The target is a probable thioredoxin from Archaeoglobus fulgidus.

Target sequence: MVMMKLFTSPTCPYCPKAEKVVSKVAKEEGVLAINLPVNTDEGLKEALKFGIRGVPALVINDKYLILGVPDEGELRQLIRKLKGGEEYGAS

Starting antibody Fv, with each chain numbered sequentially: VH: EVQLVQSGAEVKKPGSSVKVSCKASGYTFSLSWVHWVRQAPGQGLEWIGEIFPYIGNTKYNQKFKDRATLTVDKSTSTAYMELSSLRSEDTAVYYCARDGGFDLGAVFVVWGQGTLVTVSS VL: DIQMTQSPSSVSASVGDRVTITCKASQSIRSYLAWYQQKPGKSPKLLIYKIYGSQSGVPSRFSDSGSGTDFTLTISSLQPEDFATYFCQQTLFFGQTFGGGTKVEIK

In silico complex, binder last:
């Protein structure tokens, strides 16, 4: 299963754009996406765990970090690869 | 108004230590990294290290790792840089700088006025 | 570690001249680049952060361009107050790496 964690802040100028890209790809690909605001205890602790220094930032499967607003096409391709690996690796 | 106000100039002998303070105001101190940068006379900018005041974690330029210590006092919104085993080549202006935090990233949006540290025999 | 190569190291120019300063990253930093201006005896001042544009109060004669690895700062018509040293900085990767600086001097 693919999970996207998008780290945001209420005052972040580019976070709305990142939210739109991540939401669109999550819906198209049928994968989970959550927002983790860094002005909350949980969001801050998770951001520091992954070494995140700025928002927006996207962590996929607690492994792949993308800084800034993701490129929609590149994100879609990565999500499809991870979904394909899960389908083939489902044992 | 966002400000970083540094302690005054220092004259030190080789082998001694210096501790420079940087008092912050006008922003949420705990949620922006404080960086320290020095500039020797006529030279470029040299990054010393950073501290995230929320948990006090630090990272250093390897050149300074054994001699520099960054700390914060959150109750007074003050950052400190201590440099030990001073040599004449440590003569420089030392700056603190606040980055953009999570919103703007590692860009240095506000700089202190600088602290001249002179190391002379 | 990201190397930032800035050129030229200095330029002599007259008031009204067009000045171009370049900055090259050793690998892609996308658009995570900042430009600083430093006048003698003063702290550096953030001039442009490419992803957000010019800071408040920065004259329109300052502009930047590029993405990936190659970036420029352009002063379209140099003014007396623009004689200073300019630094680039990448902000994407750890290390807070600065270019070596470009001193803009009166000819």
């Amino acid at each position: 299963m693919v999970m996207m964690k998008l780290f945001t802040s209420p005052t972040c100028p580019y976070c709305p754009k990142a939210e739109k890209v991540v939401s669109k790809v999550a819906k198209e690909e049928g994968v989970l996406a959550i927002n983790l605001p860094v002005n909350t205890d949980e969001g801050l602790k998770e951001a520091l765990k992954f070494g995140i220094r700025g928002v927006p930032a996207l962590v996929i499967n607690d492994k792949y970090l993308i800084l800034g607003v993701p490129d929609e096409g590149e994100l879609r391709q990565l999500i499809r690869k991870l979904k394909g690996g899960e389908e083939y690796g489902a044992s | 108004e966002v400000q970083l106000v540094q302690s005054g100039a220092e004259v030190k002998k080789p082998g001694s230590s210096v501790k420079v303070s940087c008092k912050a105001s006008g922003y949420t101190f705990s949620l922006s990294w404080v960086h320290w940068v020095r500039q020797a006379p006529g030279q470029g900018l040299e990054w010393i290290g950073e501290i995230f005041p929320y948990i006090g974690n630090t990272k250093y330029n390897q050149k300074f790792k054994d001699r520099a210590t960054l700390t914060v006092d959150k109750s007074t919104s003050t950052a400190y840089m201590e440099l030990s085993s001073l040599r004449s080549e440590d003569t420089a202006v030392y700056y603190c700088a606040r980055d953009g935090g999570f919103d703007l990233g590692a860009v240095f949006v506000v700089w202190g006025q600088g602290t001249l540290v002179t190391v002379s025999s | 570690d990201i190397q930032m190569t800035q050129s030229p190291s200095s330029v002599s120019a007259s008031v009204g001249d067009r000045v171009t300063i370049t900055c090259k990253a050793s690998q892609s930093i996308r658009s995570y680049l900042a430009w600083y201006q430093q006048k003698p005896g003063k702290s550096p001042k953030l001039l442009i952060y490419k992803i957000y544009g010019s800071q408040s109060g920065v004259p329109s004669r300052f502009s930047d361009s590029g993405s990936g690895t190659d970036f420029t700062l352009t002063i379209s018509s140099l003014q007396p107050e623009d004689f200073a040293t300019y630094f680039c900085q990448q902000t994407l990767f750890f290390g807070q790496t600065f270019g070596g600086g470009t001193k803009v001097e009166i000819k």

All structures and outcomes here are computed rather than measured, so every statement about binding is a prediction drawn from a modelled interface.

## Variant 1: heavy-chain H35D, D99T and F102L

Heavy-chain H35D in CDR-H1, with D99T and F102L in CDR-H3, fares as poorly in the prediction as the starting design, which remains the parent sequence. The substitutions move an acidic group between loops and replace an aromatic ring with a branched side chain. Neither antibody is placed reliably on the target, so contacts offer no explanation.

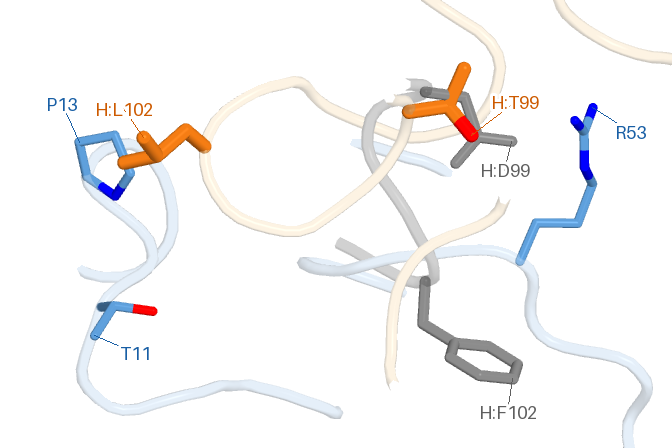
Heavy-chain F102L and D99T near target Thr11, Pro13 and Arg53, with the old binder laid onto the new pose, old side chains in gray, new ones in orange and target residues in blue. The close-ups each come from a single predicted structure, whose polar contacts are dashed; some don't hold up in repeat predictions, and the text doesn't count them.

## Variant 2: heavy-chain F102E

Heavy-chain F102E leaves predicted binding just as poor. A carboxylate in place of the CDR-H3 phenyl ring is a sharp chemical change, but the binding geometry stays uncertain and the parent sequence is retained.

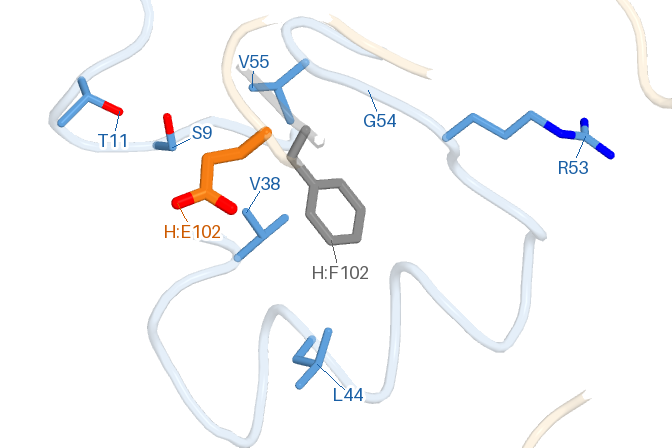
Heavy-chain F102E among target residues including Val38, Leu44, Arg53 and Val55.

## Variant 3: heavy-chain L31W and F102W, light-chain R30F

Combining heavy-chain L31W and F102W with light-chain R30F makes no headway in the prediction. The added aromatic surface in CDR-H1, CDR-H3 and CDR-L1 yields no well-defined complex, and the substitutions are dropped.

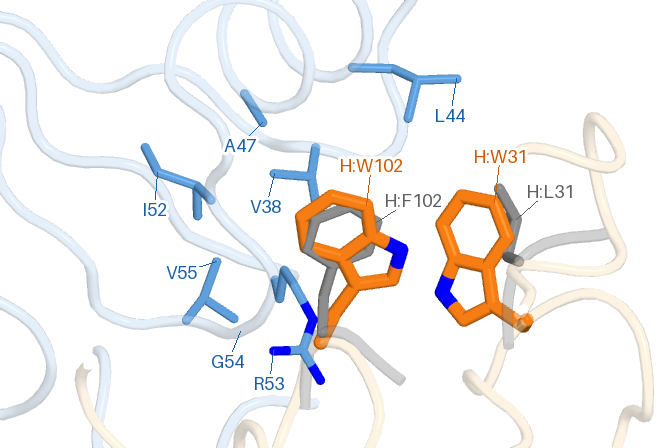
Heavy-chain F102W and L31W with target residues including Leu44, Ala47, Ile52 and Arg53.

## Variant 4: heavy-chain Y54K

Heavy-chain Y54K, in CDR-H2, is predicted to boost binding slightly and enters the parent sequence. A flexible, positively charged side chain replaces an aromatic one and might suit an acidic patch on the target. The antibody's placement is still too uncertain to assign it a partner.

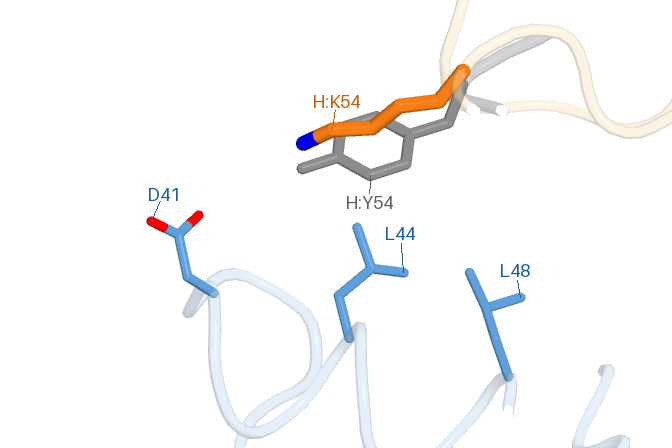
Heavy-chain Y54K near target Asp41, Leu44 and Leu48.

## Variant 5: heavy-chain W33F and A106H, light-chain F94Y

With heavy-chain W33F and A106H and light-chain F94Y, the antibody comes out behind in the prediction. CDR-H1 receives a smaller ring, CDR-H3 an imidazole and CDR-L3 a hydroxyl. No dependable structure exists before or after, so the loss cannot be traced to a contact, and the set is discarded.

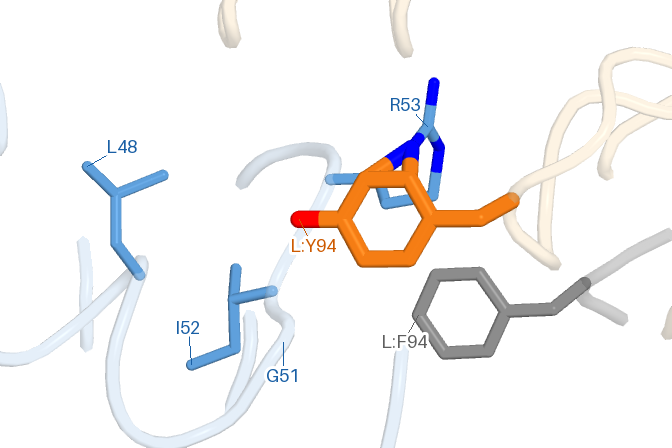
Light-chain F94Y near target Leu48, Gly51, Ile52 and Arg53.

## Variant 6: heavy-chain W33F and A106I, light-chain S54V

Heavy-chain W33F and A106I, together with light-chain S54V in CDR-L2, are predicted to boost binding, and all are carried forward. The complex now has a well-defined geometry. Heavy-chain Phe33 lies against target Leu48 and Arg53, and heavy-chain Ile106 also rests against Arg53. Light-chain Val54 makes no consistent contact in this model.

Arginine has a hydrocarbon stem and a flat guanidinium face, either of which can accept nonpolar neighbours. Since W33F also appears in variant 5, Ile106 is a plausible source of the gain, although this combination does not isolate it.

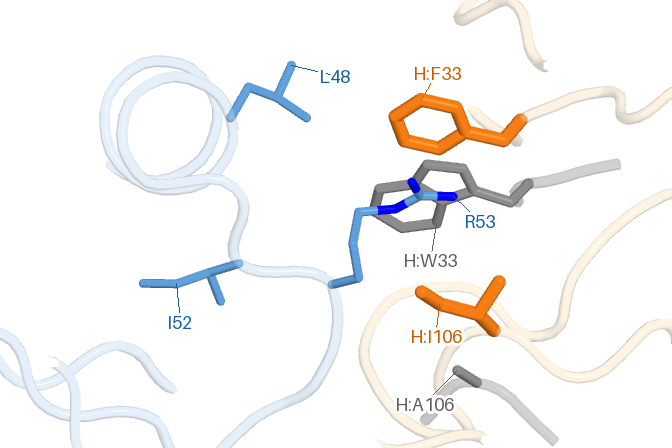
Heavy-chain W33F and A106I beside target Leu48, Ile52 and Arg53.

## Variant 7: heavy-chain I106G

Heavy-chain I106G is predicted to diminish binding. Glycine removes the side chain that rests against target Arg53, and the placement of the whole antibody becomes uncertain again. This suggests that the bulk of isoleucine helps seat CDR-H3, though the flexibility of glycine may add to the loss. Ile106 stays.

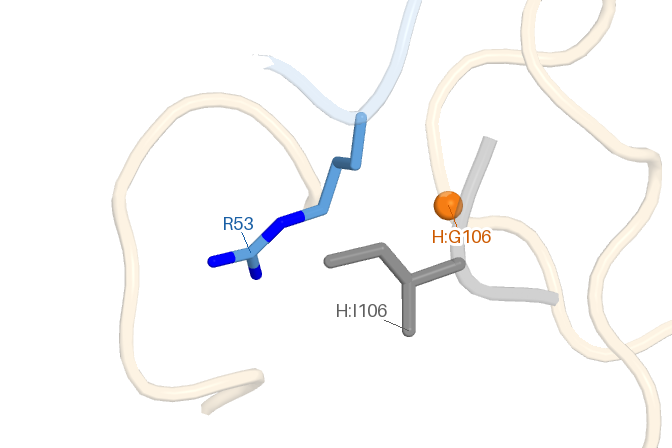
Heavy-chain I106G beside target Arg53.

## Variant 8: light-chain S31D and Q96L

Light-chain S31D in CDR-L1 and Q96L in CDR-L3 leave predicted binding about the same and are not kept. Neither position engages the target consistently, before or after. Elsewhere, light-chain Tyr32 gains contact with target Leu67 and hydrogen bonds to the backbone of Leu67 and Gly68. Meanwhile heavy-chain Phe52 leaves target Leu44, and heavy-chain Lys54 loses a salt bridge to target Asp41. These gains and losses may cancel.

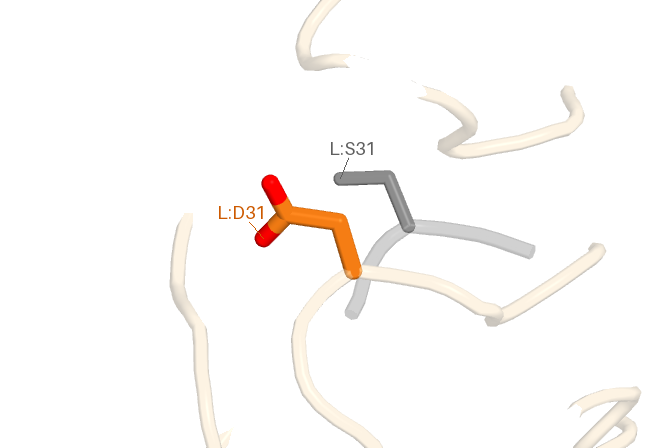
Light-chain S31D, with no target residue close enough to be drawn.

## Variant 9: light-chain F94Y

On its own, light-chain F94Y comes out roughly level in the prediction, and the parent sequence stands. The phenylalanine only grazes target Arg53, and the tyrosine finds no lasting partner. Light-chain Tyr32 gains a hydrogen bond to the backbone of target Leu67, while the salt bridge from heavy-chain Lys54 to target Asp41 is lost, perhaps another even exchange.

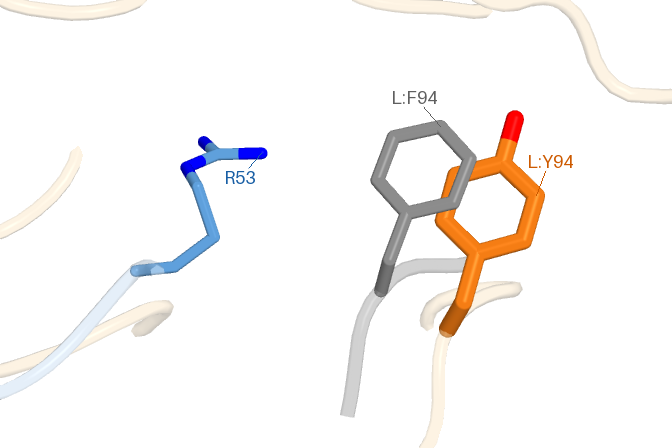
Light-chain F94Y near target Arg53.

## Variant 10: heavy-chain I55Y, light-chain F94Y

Pairing heavy-chain I55Y with light-chain F94Y puts the variant ahead in the prediction, and both join the parent sequence. In CDR-H2, Ile55 hardly reaches target Leu48, whereas Tyr55 lies against both Leu44 and Leu48. These leucines sit about a helical turn apart, forming a nonpolar surface that a broad ring can span.

Light-chain Tyr94 again has no consistent contact. Because F94Y alone is neutral, the gain probably comes from heavy-chain Tyr55, though a joint effect remains possible.

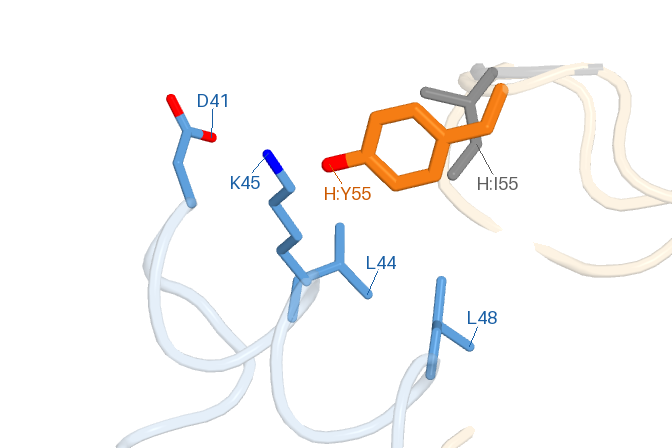
Heavy-chain I55Y beside target Asp41, Leu44, Lys45 and Leu48.

## Variant 11: heavy-chain S30T and I106A, light-chain T91N

Heavy-chain S30T and I106A with light-chain T91N are predicted to diminish binding and are set aside. Of these positions, only heavy-chain 106 meets the target, and alanine there merely brushes Arg53. Heavy-chain Asp99 also loses its salt bridge to Arg53, and heavy-chain Phe102 parts from target Ala47. In the light chain, Tyr32 and Ile51 gain contacts with target Gly68, while Arg30 loses its hydrogen bond to the backbone of target Leu67.

As in variant 7, a small residue at position 106 seems to support CDR-H3 poorly, but the accompanying substitutions may share the blame.

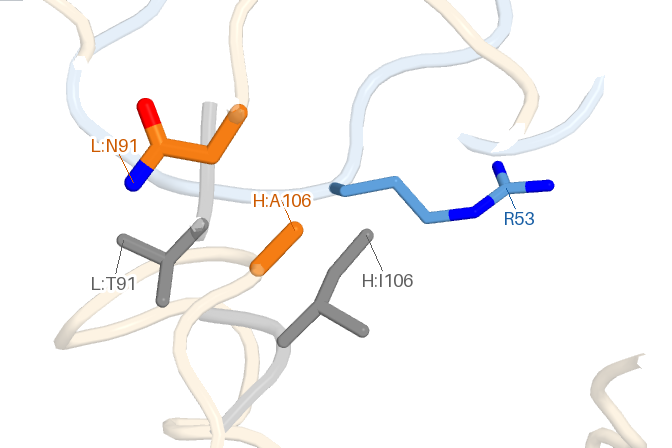
Heavy-chain I106A and light-chain T91N with target Arg53.

## Variant 12: light-chain Q96L

Light-chain Q96L alone comes out behind in the prediction, so Gln96 stays. Neither side chain contacts the target consistently, and the variant even gains hydrogen bonds, from light-chain Tyr32 to the backbone of target Gly68 and from light-chain Tyr94 to target Arg53. The contacts do not explain the loss. The substitution is tolerated in variant 8, so its effect may depend on the surrounding sequence.

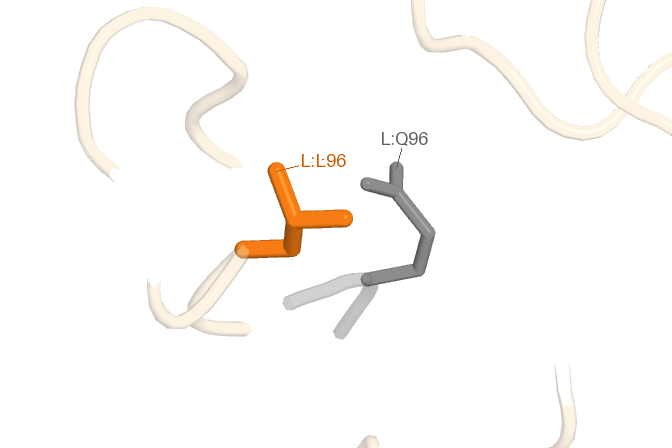
Light-chain Q96L, with no target residue near enough to show.

## Variant 13: heavy-chain D103L

Heavy-chain D103L, in CDR-H3, is predicted to diminish binding and is not adopted. Asp103 forms hydrogen bonds with target Ser9 and Thr11 while nestling against Thr11 and Cys12. Leucine keeps the close fit but cannot accept hydrogen bonds, which probably makes it a poorer partner for this hydroxyl-bearing loop. Heavy-chain Tyr55 also slips off target Leu44, and new contacts from light-chain Tyr52 to target Pro56 and Leu67 do not compensate.

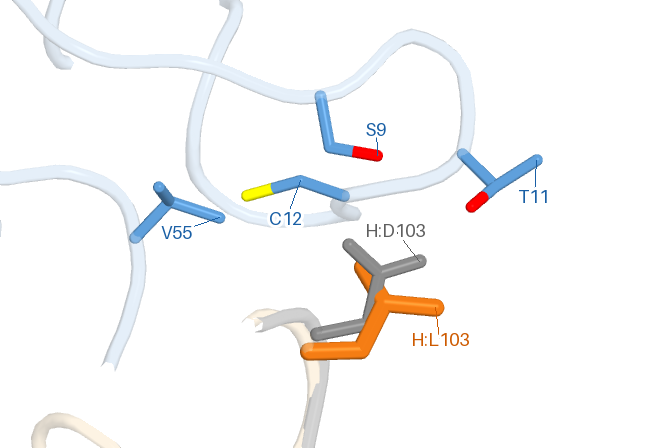
Heavy-chain D103L with target Ser9, Thr11, Cys12 and Val55.

## Variant 14: heavy-chain N57S, light-chain Y52F

Predicted binding hardly moves with heavy-chain N57S and light-chain Y52F, and neither is kept. Heavy-chain position 57 has no regular partner in either form. In CDR-L2, Tyr52 touches target Tyr14, Val55, Pro56 and Gly68 and forms a hydrogen bond to the Val55 backbone. Phenylalanine, lacking the hydroxyl, settles against target Pro13 and Tyr14, apparently a comparable arrangement. Heavy-chain Tyr55 loses target Leu44 here too, so that loss alone is unlikely to explain variant 13.

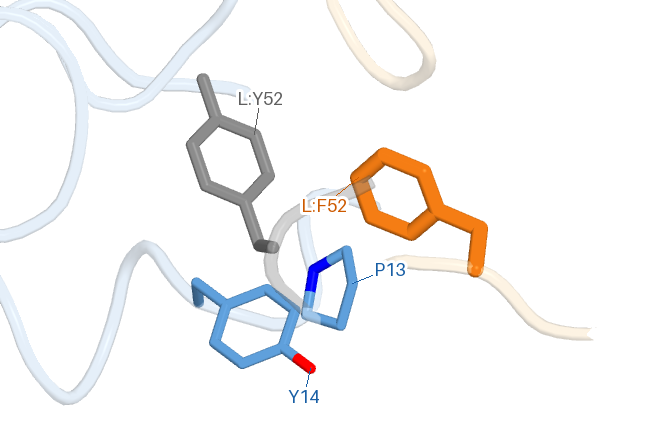
Light-chain Y52F near target Pro13 and Tyr14, with the old binder laid onto the new pose.

## Variant 15: heavy-chain D99Y

Heavy-chain D99Y falls behind the parent sequence in the prediction. Asp99 forms a salt bridge with target Arg53, whereas tyrosine lies against that residue and hydrogen-bonds to its backbone. Heavy-chain Phe102 and light-chain Tyr32 gain contacts, while heavy-chain Tyr55 loses target Leu44 and light-chain Arg30 loses its bond to target Leu67. The likely lesson is that an enclosed arginine needs a countercharge more than extra packing. Asp99 is retained.

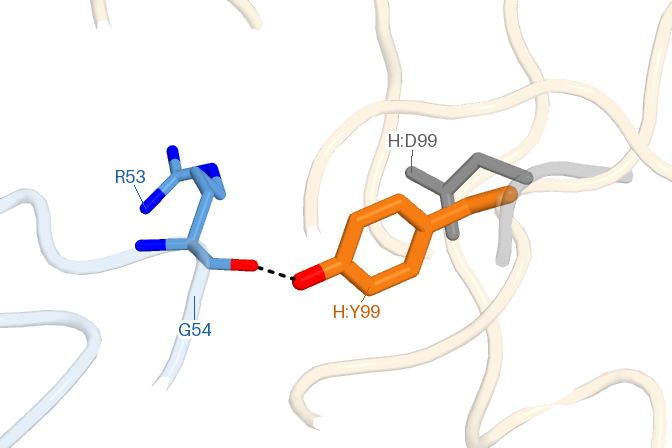
Heavy-chain D99Y beside target Arg53 and Gly54.

## Variant 16: heavy-chain F33W and K54E, light-chain V54L

Heavy-chain F33W and K54E with light-chain V54L give about the same predicted binding, leaving the parent sequence unchanged. Tryptophan covers target Leu48 and Arg53 as phenylalanine does. The charge reversal removes the salt bridge to target Asp41, light-chain Leu54 lacks the contact that Val54 now makes with target Tyr14, and light-chain Arg30 releases the backbone of target Leu67. These interactions may contribute little, unless the larger ring offsets their loss.

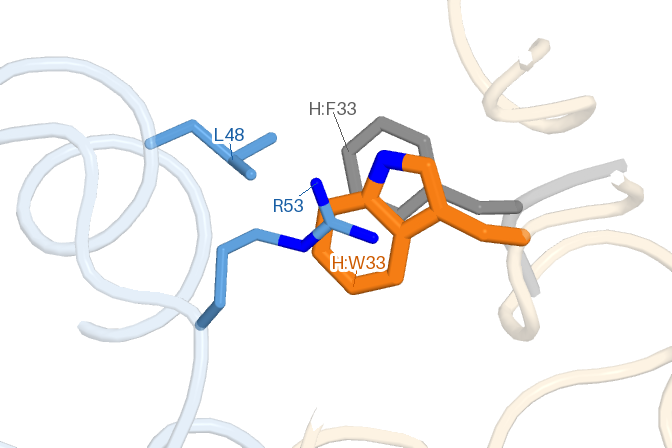
Heavy-chain F33W beside target Leu48 and Arg53.

## Variant 17: light-chain G95P

Light-chain G95P, in CDR-L3, is predicted to boost binding greatly and becomes part of the parent sequence. Neither glycine nor proline contacts the target consistently, but neighbouring light-chain Tyr94 gains a hydrogen bond to target Arg53.

That bond also appears in variant 12, which comes out behind, so it is unlikely to explain so large a gain alone. Glycine permits many backbone conformations and proline few, and a reasonable inference is that proline holds the loop in a shape suited to the interface.

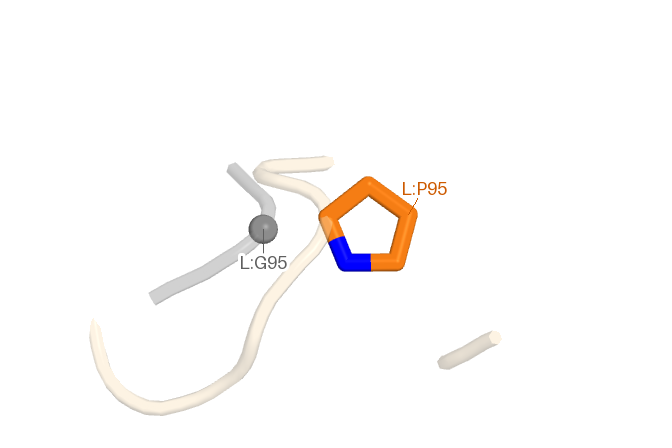
Light-chain G95P, with no target residue within drawing distance.

## Variant 18: heavy-chain L104V, light-chain Y32F

Heavy-chain L104V and light-chain Y32F come out about even in the prediction and are not carried forward. Heavy-chain position 104 has no lasting contact either way, and light-chain Tyr32 only skims target Leu67 and Gly68, so phenylalanine gives up little by withdrawing. Light-chain Tyr52 shifts from target Tyr14 toward Gly54 and Leu67 without evident net effect.

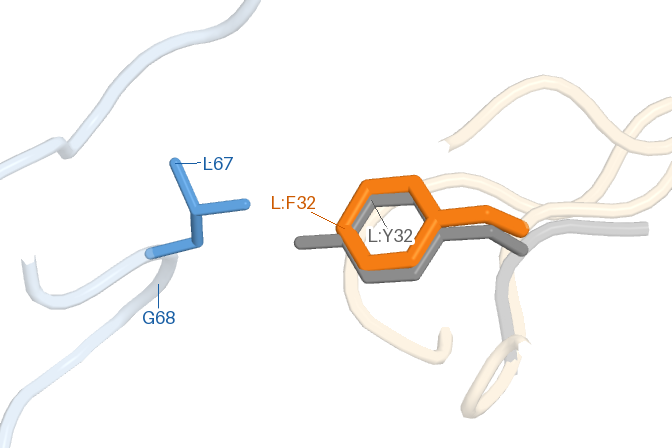
Light-chain Y32F near target Leu67 and Gly68.

## Variant 19: light-chain Y52F

Light-chain Y52F by itself leaves predicted binding essentially unchanged, and tyrosine stays. The hydrogen bond to the backbone of target Val55 disappears, while the ring keeps target Tyr14 and adds Pro13. Light-chain Ile51 also comes against Tyr14 and hydrogen-bonds to it through its own backbone. As in variant 14, the hydroxyl appears dispensable.

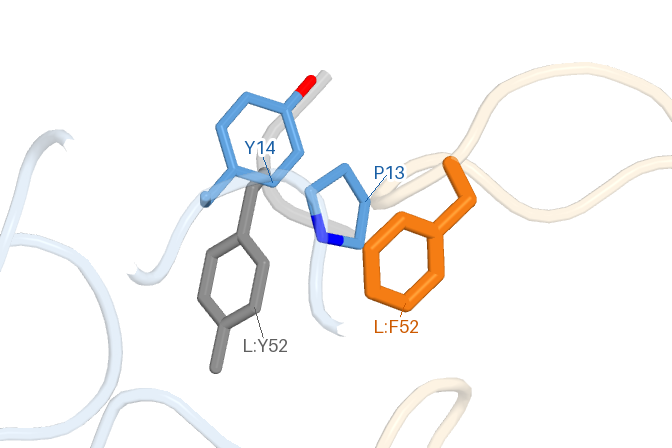
Light-chain Y52F beside target Pro13 and Tyr14, with the old binder superimposed on the new pose.

## The resulting design

Variant 17 is the best overall, far ahead of the start in the prediction and with a confidently modelled interface. It carries heavy-chain W33F, Y54K, I55Y and A106I, and light-chain S54V, F94Y and G95P.

Final sequence: VH: EVQLVQSGAEVKKPGSSVKVSCKASGYTFSLSFVHWVRQAPGQGLEWIGEIFPKYGNTKYNQKFKDRATLTVDKSTSTAYMELSSLRSEDTAVYYCARDGGFDLGIVFVVWGQGTLVTVSS VL: DIQMTQSPSSVSASVGDRVTITCKASQSIRSYLAWYQQKPGKSPKLLIYKIYGVQSGVPSRFSDSGSGTDFTLTISSLQPEDFATYFCQQTLFYPQTFGGGTKVEIK

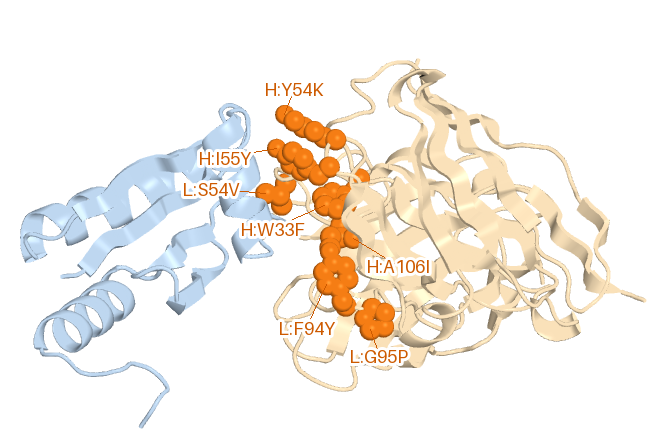
The whole final complex, with the target in pale blue, the binder in pale orange and side chains that differ from the start as orange spheres.

## What the target asks of a binder

The predictions favor surrounding target Arg53 with both charge and nonpolar bulk. Heavy-chain Glu50 and Asp99 supply salt bridges, heavy-chain Phe33 and Ile106 supply packing, and light-chain Tyr94 adds a hydrogen bond. Proline at light-chain position 95 is strongly favored, probably for its effect on loop shape.

Along the target helix bearing Leu44, Lys45 and Leu48, the models favor aromatic rings, here heavy-chain Phe52 and Tyr55. Heavy-chain Phe102 sits among target Val38, Leu44, Ala47, Ile52, Arg53 and Val55 and pairs with the Val55 backbone, although its replacements are tested only in poorly defined complexes. Beside it, target Ser9 and Thr11 appear to prefer a hydrogen-bond acceptor such as heavy-chain Asp103.

Other contacts look more forgiving. Light-chain position 52 accepts tyrosine or phenylalanine, and the polar links from heavy-chain Lys54 to target Asp41 and from light-chain Arg30 to target Leu67 can be lost with little net change. The predictions argue against shrinking heavy-chain Ile106, exchanging heavy-chain Asp99 or Asp103 for bulky uncharged residues, or placing leucine alone at light-chain position 96.